# Side-chain changes in a minibinder against a Lactobacillus PTS subunit IIA

The target was PTS sugar transporter subunit IIA from Lactobacillus.

Target sequence: MAKFTKNDIQLKVEASDCFDAIQKSADLLIASNAITENYVKEIFATYKKFGPYFVIAPGIALAHSRPSKSVRHKAISLITLKSPINFGNKENDPVFIVCVIASTNGNDHIALLKQLGQFLGIRNNIEFLKRAEGQKDVCKIVTLLNKKWEE

Starting minibinder: EEEEEEEEEEEEELEELMREFRRLMRGGPSEEEIRRFFRRILRFLKRILRRSGDNKIRVLIMMLESAIDEEEQIKFIKFAFRVLLKRMRRRRR

The two are predicted to dock like this:
């Protein structure tokens, strides 16, 4: 599991398009030295090659590339958008939750997806994210994201 | 009684999917064959989710949907089978 901190989350972010939204989410991980700008380029290259694969559920994008040398350590960022944005996925657009997932290997990649999915798989958490703002809500999100996966 | 029949059907379908996957992987599958099997397991998981509301199944669906290509699809299918087998063993107790 990754340990989330308040620095991994930003709420009600303004973004001009899907690339800007991904960049702004990734910037949190660049600031924490988890990834380099090259990882963001890898995400964009993957998107250009395979399309909007990372829009995985209504309103939710999990932007990522394969495990990479451009990732210094495993990490997740989560932002919510002030105004939802179309990422090009007809079924799941528009998007308002944009996560970046960064991993150095396949096992960490799966573990990060499990951790994030535990939180995002709960409808009440999604409804909360739609209205969340301010630092109290950031703290609540951190607490929920750091909970262990139930077996 | 109805719940027990659904569980038995689910277990039978899981075993069939696993046999088909093993057969597929032995044969050196094409990308199209992998994508086709991937869609089948996604449909299976979505049926389970509708019946059960199980959050672990929702997480598996989200994980599979995030697969970039057929290589990741294979890895995530293998992981999904591990989770599904574990879920099945708990219910058999």
């Amino acid at each position: 599991m990754a340990k989330f901190t308040k620095n991994d989350i930003q709420l009600k972010v303004e973004a001009s398009d899907c690339f800007d939204a991904i960049q702004k989410s990734a910037d949190l991980l660049i600031a924490s030295n988890a990834i380099t700008e090259n990882y963001v380029k890898e995400i964009f290259a993957t998107y250009k090659k395979f399309g909007p694969y990372f829009v995985i559920a209504p309103g939710i994008a999990l932007a990522h590339s394969r495990p990479s040398k451009s990732v210094r350590h495993k990490a997740i960022s989560l932002i919510t958008l002030k105004s939802p944005i179309n990422f090009g996925n007809k079924e799941n657009d528009p998007v308002f939750i944009v996560c970046v997932i960064a991993s150095t290997n396949g096992n960490d990649h799966i573990a990060l997806l499990k951790q994030l999915g535990q939180f995002l798989g709960i409808r009440n958490n999604i409804e909360f994210l739609k209205r969340a703002e301010g630092q109290k809500d950031v703290c609540k999100i951190v607490t929920l994201l750091n909970k262990k996966w139930e077996e | 009684e109805e719940e027990e029949e659904e569980e038995e059907e689910e277990e039978e379908e899981l075993e069939e999917l696993m046999r088909e996957f093993r057969r597929l992987m032995r044969g050196g599958p094409s990308e199209e064959e992998i994508r086709r099997f991937f869609r089948r397991i996604l449909r299976f998981l979505k049926r389970i989710l509708r019946r059960s509301g199980d959050n672990k199944i929702r997480v598996l669906i989200m994980m599979l949907e995030s697969a970039i290509d057929e290589e990741e699809q294979i890895k995530f299918i293998k992981f999904a089978f591990r989770v599904l087998l574990k879920r099945m063993r708990r219910r058999r107790r």

All structures and effects on binding were computed rather than measured, each outcome reflecting how a predicted interface was judged.

## M62E

Met62, on the binder's third helix, lay against the target's Ile56, Gly117 and Leu120. The M62E candidate was predicted to be a worse binder than its parent, the starting design, and was dropped. It could not be placed reliably on the target, plausibly because a charged carboxylate is costly to bury in a nonpolar patch.

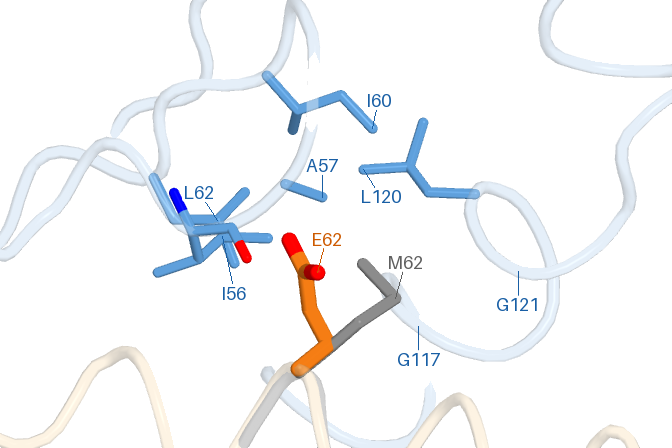
M62E laid onto the parent's pose, with the old side chain gray, the new one orange and target residues, including Ile56, Gly117 and Leu120, blue. Here and below, any dashes link polar atoms that lie close in one sampled model; a bond that most other predictions lack is treated as absent in the text.

## L49E/M62I/K75Q

This candidate put isoleucine at the same site and replaced the binder's Leu49 (second helix) and Lys75 (fourth helix), neither of which touched the target consistently. The changes likely made a tighter binder, according to the prediction, and it became the parent.

Ile62 rested on target Gly117, Gln75 grazed target Ile110, and Glu49 had no regular partner. Keeping position 62 nonpolar probably suited the patch, but these contacts did not explain the gain.

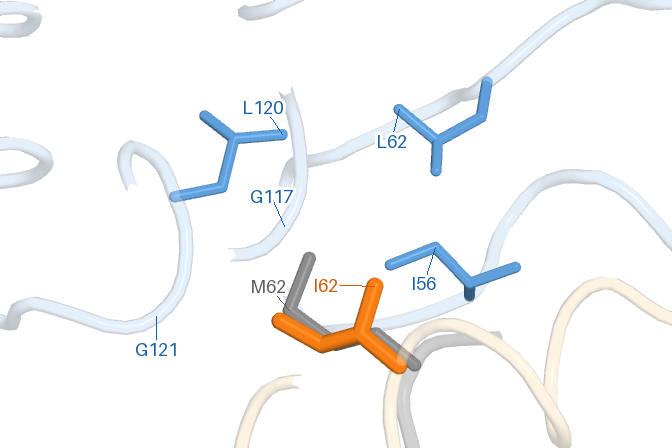
M62I near the target's Ile56, Gly117 and Leu120.

## R90Y

Arg90, late in the binder's fourth helix, leaned on target Glu151 and hydrogen-bonded to its backbone. With R90Y the binder was expected to stick just as before, and the parent was retained. Tyr90 made no lasting contact, suggesting that this bond to the target's last residue contributed little.

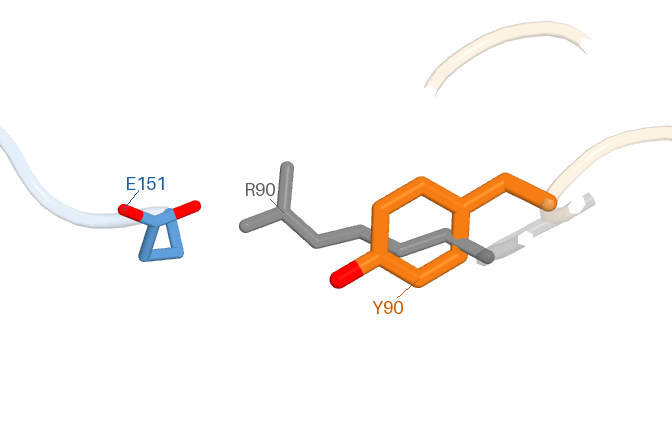
R90Y beside the target's Glu151.

## R58K/F79L

The binder's Arg58, on the third helix, hydrogen-bonded to the backbone of target Gly121, while its Phe79, on the fourth, covered target Ile110 and Lys114. R58K/F79L appeared detrimental to predicted binding and was discarded.

Lys58 only brushed Gly121, and Leu79 had no stable contact. Binder Lys56 also lost its bond to the backbone of target Glu150, and binder Phe76 left target His109 and Ile110. Shorter reach at either changed position could have been responsible.

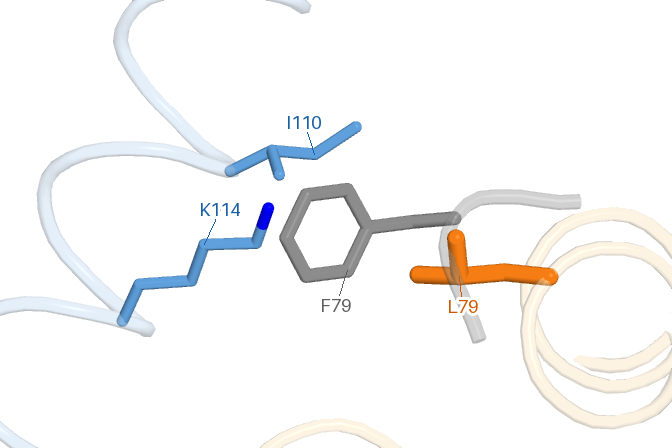
F79L with the target's Ile110 and Lys114.

## R58E

Here binder Arg58, the partner of target Gly121, was changed alone. The binder bearing R58E underperformed the parent in the prediction and was set aside. Glu58 still touched Gly121, but a carboxylate cannot donate a hydrogen bond to a backbone carbonyl. Since lysine had also missed this bond, arginine's reach and guanidinium group probably mattered beyond charge alone.

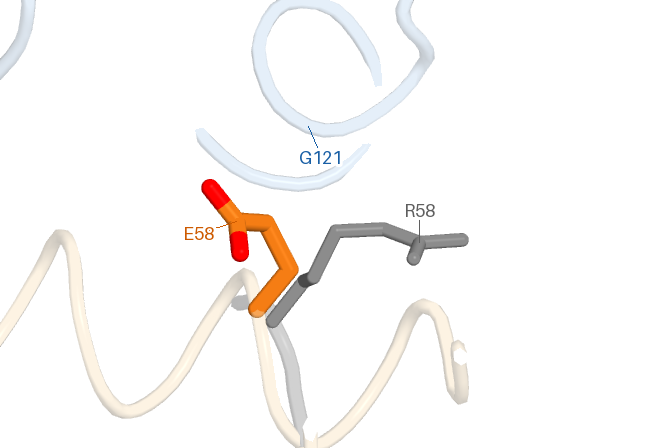
R58E next to the target's Gly121.

## V59I/E72D

Val59, on the binder's third helix, sat among target Lys114, Gly117, Gln118 and Trp149, and Glu72, on its fourth, skimmed target His64, Arg66 and His109. The candidate was computed to be a worse binder, so the parent stood.

Asp72 gained a salt bridge to Arg66 and a hydrogen bond to His109, while Ile59 exchanged Lys114 and Trp149 for target Gly121. The binder's Met63 and Phe79 lost target Ile110, and its Arg58 approached the like charge of target Arg123. Extra bulk at position 59 may have shifted the helix, although neither change was tested alone.

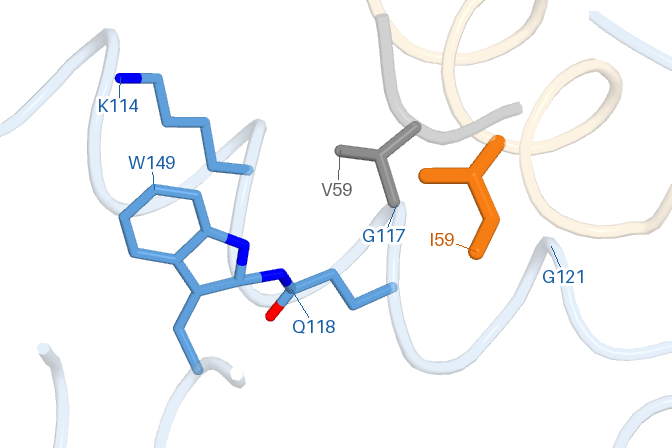
V59I among the target's Lys114, Gly117, Gln118, Gly121 and Trp149.

## F76W

Phe76, on the binder's fourth helix, nestled against target His109, Ile110 and Leu113. F76W was predicted to give a looser binder and was not kept. Trp76 held Ile110 and Leu113 but lost His109, and the binder's Lys56 and Lys86 lost their polar links to target Glu150 and Glu151. The larger indole ring probably disturbed the seating of the binder.

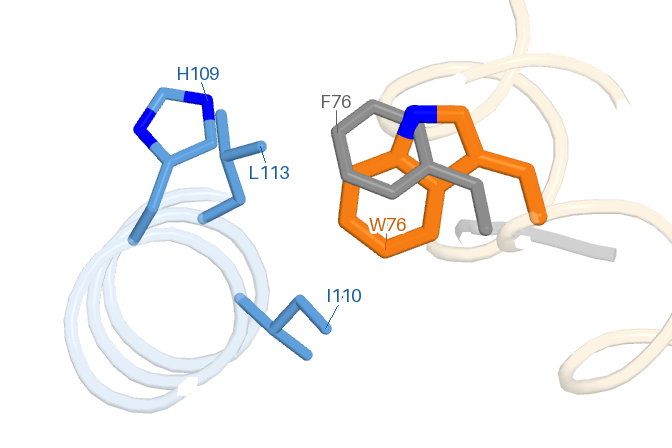
F76W against the target's His109, Ile110 and Leu113.

## N55Q/E71S

The binder's Asn55, on the third helix, lightly touched target Gln118, Gly121 and Ile122, and its Glu71, on the fourth, formed a salt bridge with target Arg66. As modelled, N55Q/E71S left the binder sticking about as before, and the parent was unchanged. Gln55 hydrogen-bonded to the backbone of Gln118, whereas Ser71 lost Arg66. Gain and loss may have cancelled, or both may have been minor.

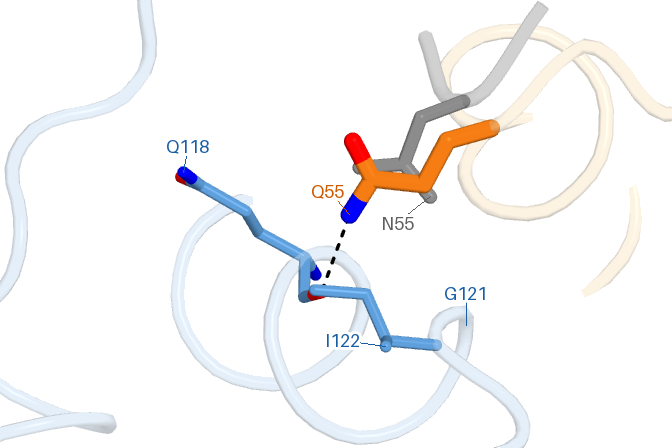
N55Q near the target's Gln118, Gly121 and Ile122.

## I62Y/I68S

Binder Ile62 rested on target Gly117. Ile68, in the loop between the binder's third and fourth helices, was surrounded by target Thr46, Phe50, Tyr53, His64, Ser65 and Arg66. I62Y/I68S appeared severely detrimental to computed binding and was rejected.

No dependable bound arrangement emerged. Serine may have left a largely aromatic pocket unfilled, and tyrosine may have crowded the target helix, but the two effects could not be separated.

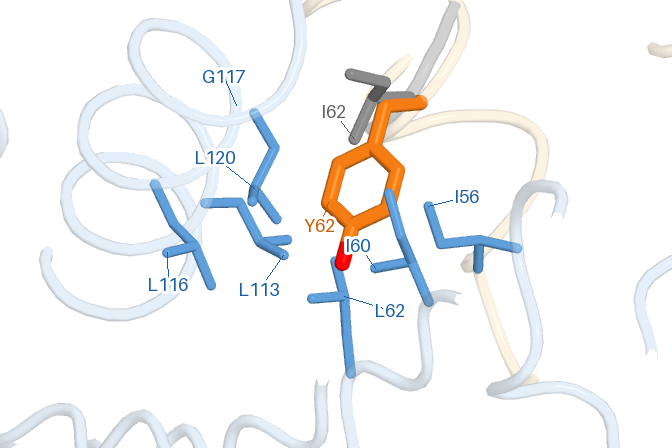
I62Y laid onto the parent's pose, near the target's Ile56, Leu113, Gly117 and Leu120.

## N55D/V59G

Both changes fell on the binder's third helix, where Asn55 grazed the target around Gly121 and Val59 met target Lys114, Gly117, Gln118 and Trp149. This candidate outperformed the parent in predicted binding and replaced it.

Asp55 settled on target Gly121 and Ile122 and formed a salt bridge with target Arg123, which also engaged the binder's Glu49 and Gly53 backbone. Gly59 barely met the target. Removing the valine may have let the helices approach while aspartate complemented Arg123, but the gain could be assigned only to the pair.

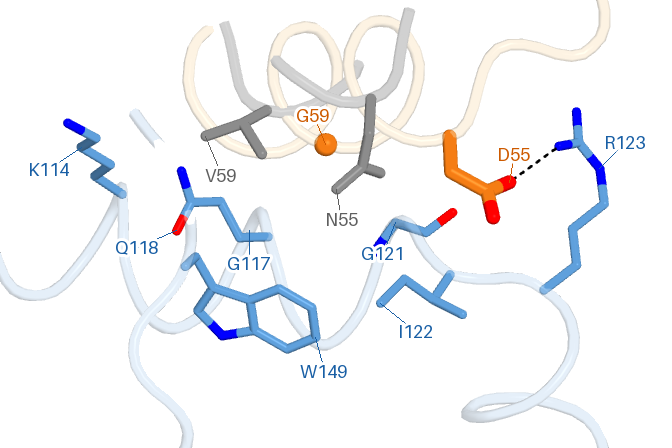
N55D/V59G with the target's Gly117, Gly121, Ile122 and Arg123.

## S66A

Ser66, on the binder's third helix, touched target Leu113 and hydrogen-bonded through its backbone to target His64. The S66A candidate was predicted to be a better binder and became the parent. Ala66 preserved both contacts, and binder Phe79 reached target Glu151. The hydroxyl was apparently dispensable, and alanine, which favors helices and is easier to bury, probably suited the site better.

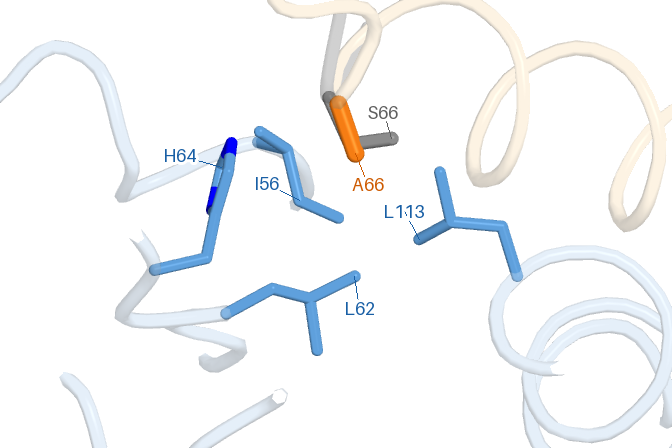
S66A beside the target's Ile56, Leu62, His64 and Leu113.

## E65R/M88L

Glu65, on the binder's third helix, lay on target Ile56, while Met88, on its fourth, had no regular contact. E65R/M88L was expected to make the binder neither tighter nor looser and was not adopted. Arg65 stayed on Ile56 and added a hydrogen bond to its backbone, without evident net benefit.

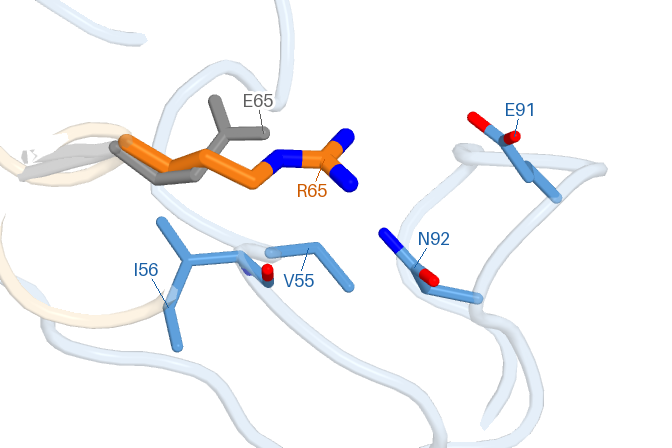
E65R near the target's Val55, Ile56, Glu91 and Asn92.

## D69Y/E70T

Asp69, in the binder's loop, formed a salt bridge with target Arg66, and neighboring Glu70, on the binder's fourth helix, had no consistent partner. D69Y/E70T was predicted to make the binder stick more tightly, and both changes were carried forward.

Tyr69 lay against target Phe50 and Arg66, binder Glu71 formed a salt bridge with that arginine, and Thr70 remained unengaged. The ring plausibly extended the loop's nonpolar contact while Glu71 supplied the charge, though a contribution from Thr70 could not be excluded.

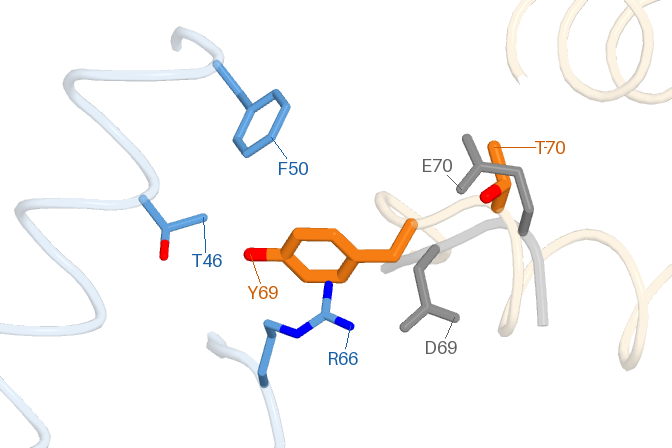
D69Y/E70T with the target's Thr46, Phe50 and Arg66.

## M63L/Q73R

Met63, on the binder's third helix, stretched across target Lys114, Gly117 and Gln118, while Gln73, on its fourth, made no lasting contact. M63L/Q73R appeared detrimental to modelled binding and was dropped.

Leu63 met target Leu113 and Lys114, and neither it nor binder Ile62 held Gly117. Branched leucine may have followed this surface less well than flexible methionine, but its effect was not isolated.

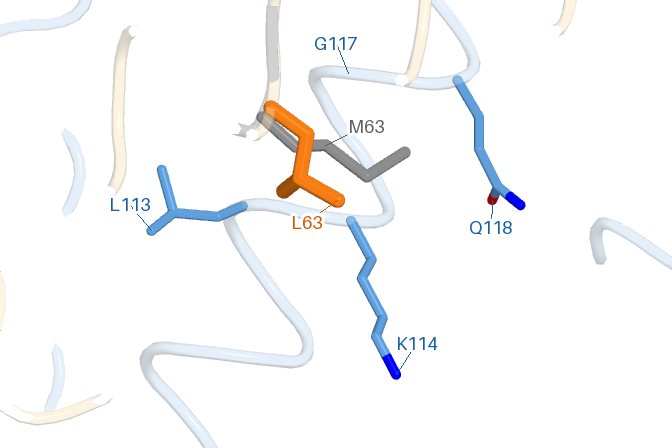
M63L among the target's Leu113, Lys114, Gly117 and Gln118.

## E65R

Binder Glu65, still against target Ile56, was now changed alone. The binder bearing E65R was computed to underperform the parent, which was retained.

Arg65 bonded to the backbone of Ile56 and formed a salt bridge with target Glu91, while binder Lys56 lost its bond to target Glu150. The contacts did not readily explain the decline. The earlier neutral result had involved both M88L and a different parent.

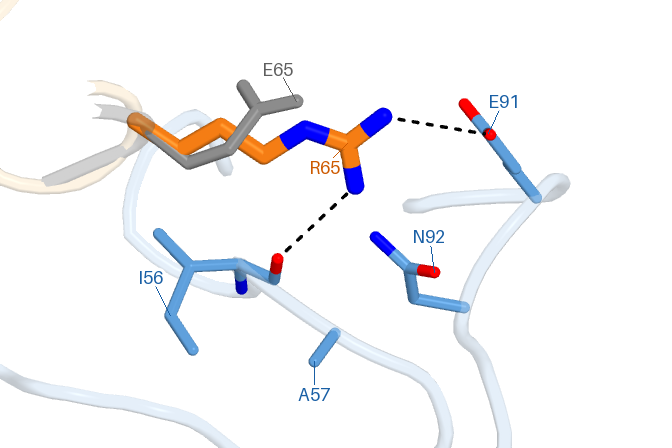
E65R beside the target's Ile56, Ala57, Glu91 and Asn92.

## E15R/E65R

The same change beside target Ile56 was paired with one at Glu15, which lay on the binder's first helix without regular target contact. The candidate was a worse binder in the prediction and was discarded.

Arg15 found no partner, Arg65 again engaged target Ile56 and Glu91, and binder Glu72 no longer rested on target His109. The cause was unclear, but added polar bonds at position 65 had again brought no advantage.

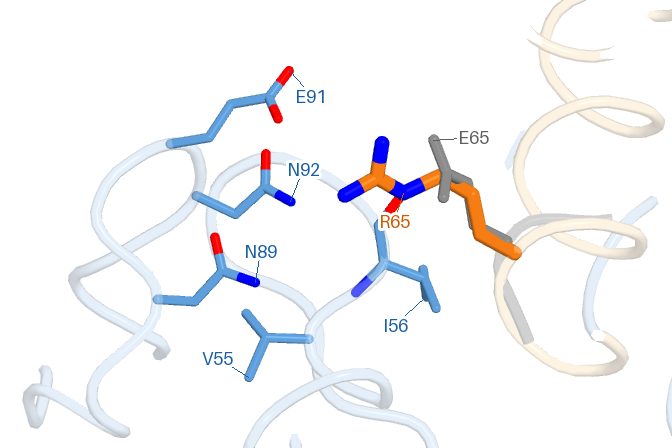
E65R with the target's Ile56, Asn89, Glu91 and Asn92.

## D55Y/Y69Q

The binder's Asp55 touched target Gly121 and Ile122, and its loop residue Tyr69 covered target Phe50 and Arg66. D55Y/Y69Q was predicted to make a far looser binder, and the parent stood.

Tyr55 kept only Ile122, and Gln69 left both former partners for target Tyr53. Bulk at one site and the loss of a ring at the other may each have contributed.

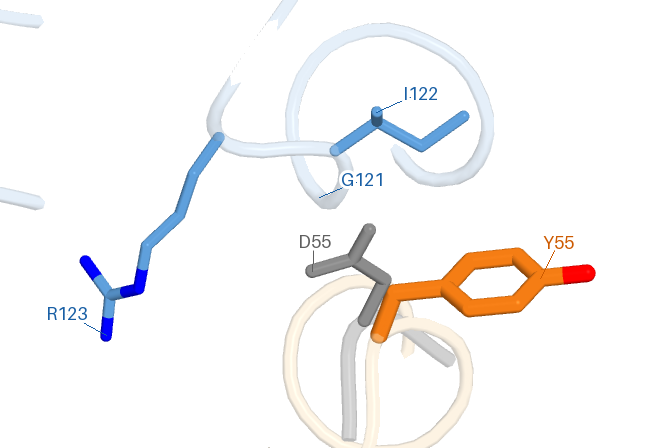
D55Y near the target's Gly121, Ile122 and Arg123.

## The resulting design

The best design overall was: EEEEEEEEEEEEELEELMREFRRLMRGGPSEEEIRRFFRRILRFLKRIERRSGDDKIRGLIIMLEAAIYTEEQIQFIKFAFRVLLKRMRRRRR

It carried L49E/N55D/V59G/M62I/S66A/D69Y/E70T/K75Q and was predicted to bind far better than the starting design, with a confidently modelled interface.

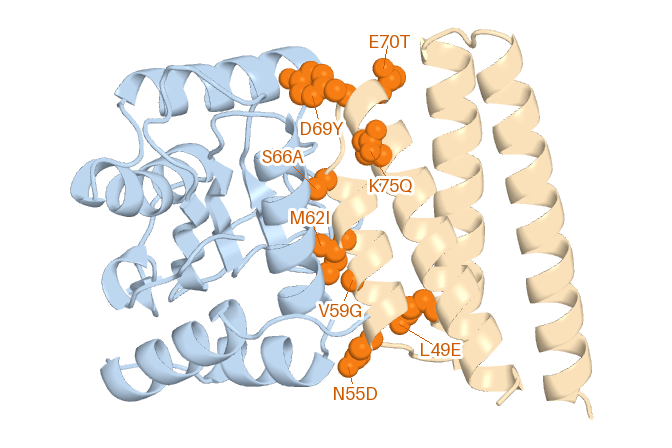
The final complex, with the target pale blue, the binder pale orange and side chains that differ from the start as orange spheres.

## What the predictions favored

The predictions favored a nonpolar center. The binder's Ile62, Met63, Phe76 and Phe79 covered the target's helical surface from Ile110 to Leu120, while its Ile68 and Tyr69 occupied the patch around target Phe50. Small side chains suited binder position 66 and, on evidence from paired changes, position 59.

Around this center, the favored binder kept Arg58 for the backbone of target Gly121, a compact Asp55 against target Ile122, and acidic Glu49 and Glu71 for target Arg123 and Arg66, respectively.

Single changes argued against glutamate at binder positions 58 and 62, tryptophan at 76 and, in the final parent, arginine at 65. Paired changes cast less certain doubt on tyrosine at 55 or 62, added bulk at 59, leucine at 63 or 79, and smaller polar residues at 68 or 69. Overall, the predictions seemed to reward side chains of fitting size more reliably than additional hydrogen bonds or salt bridges.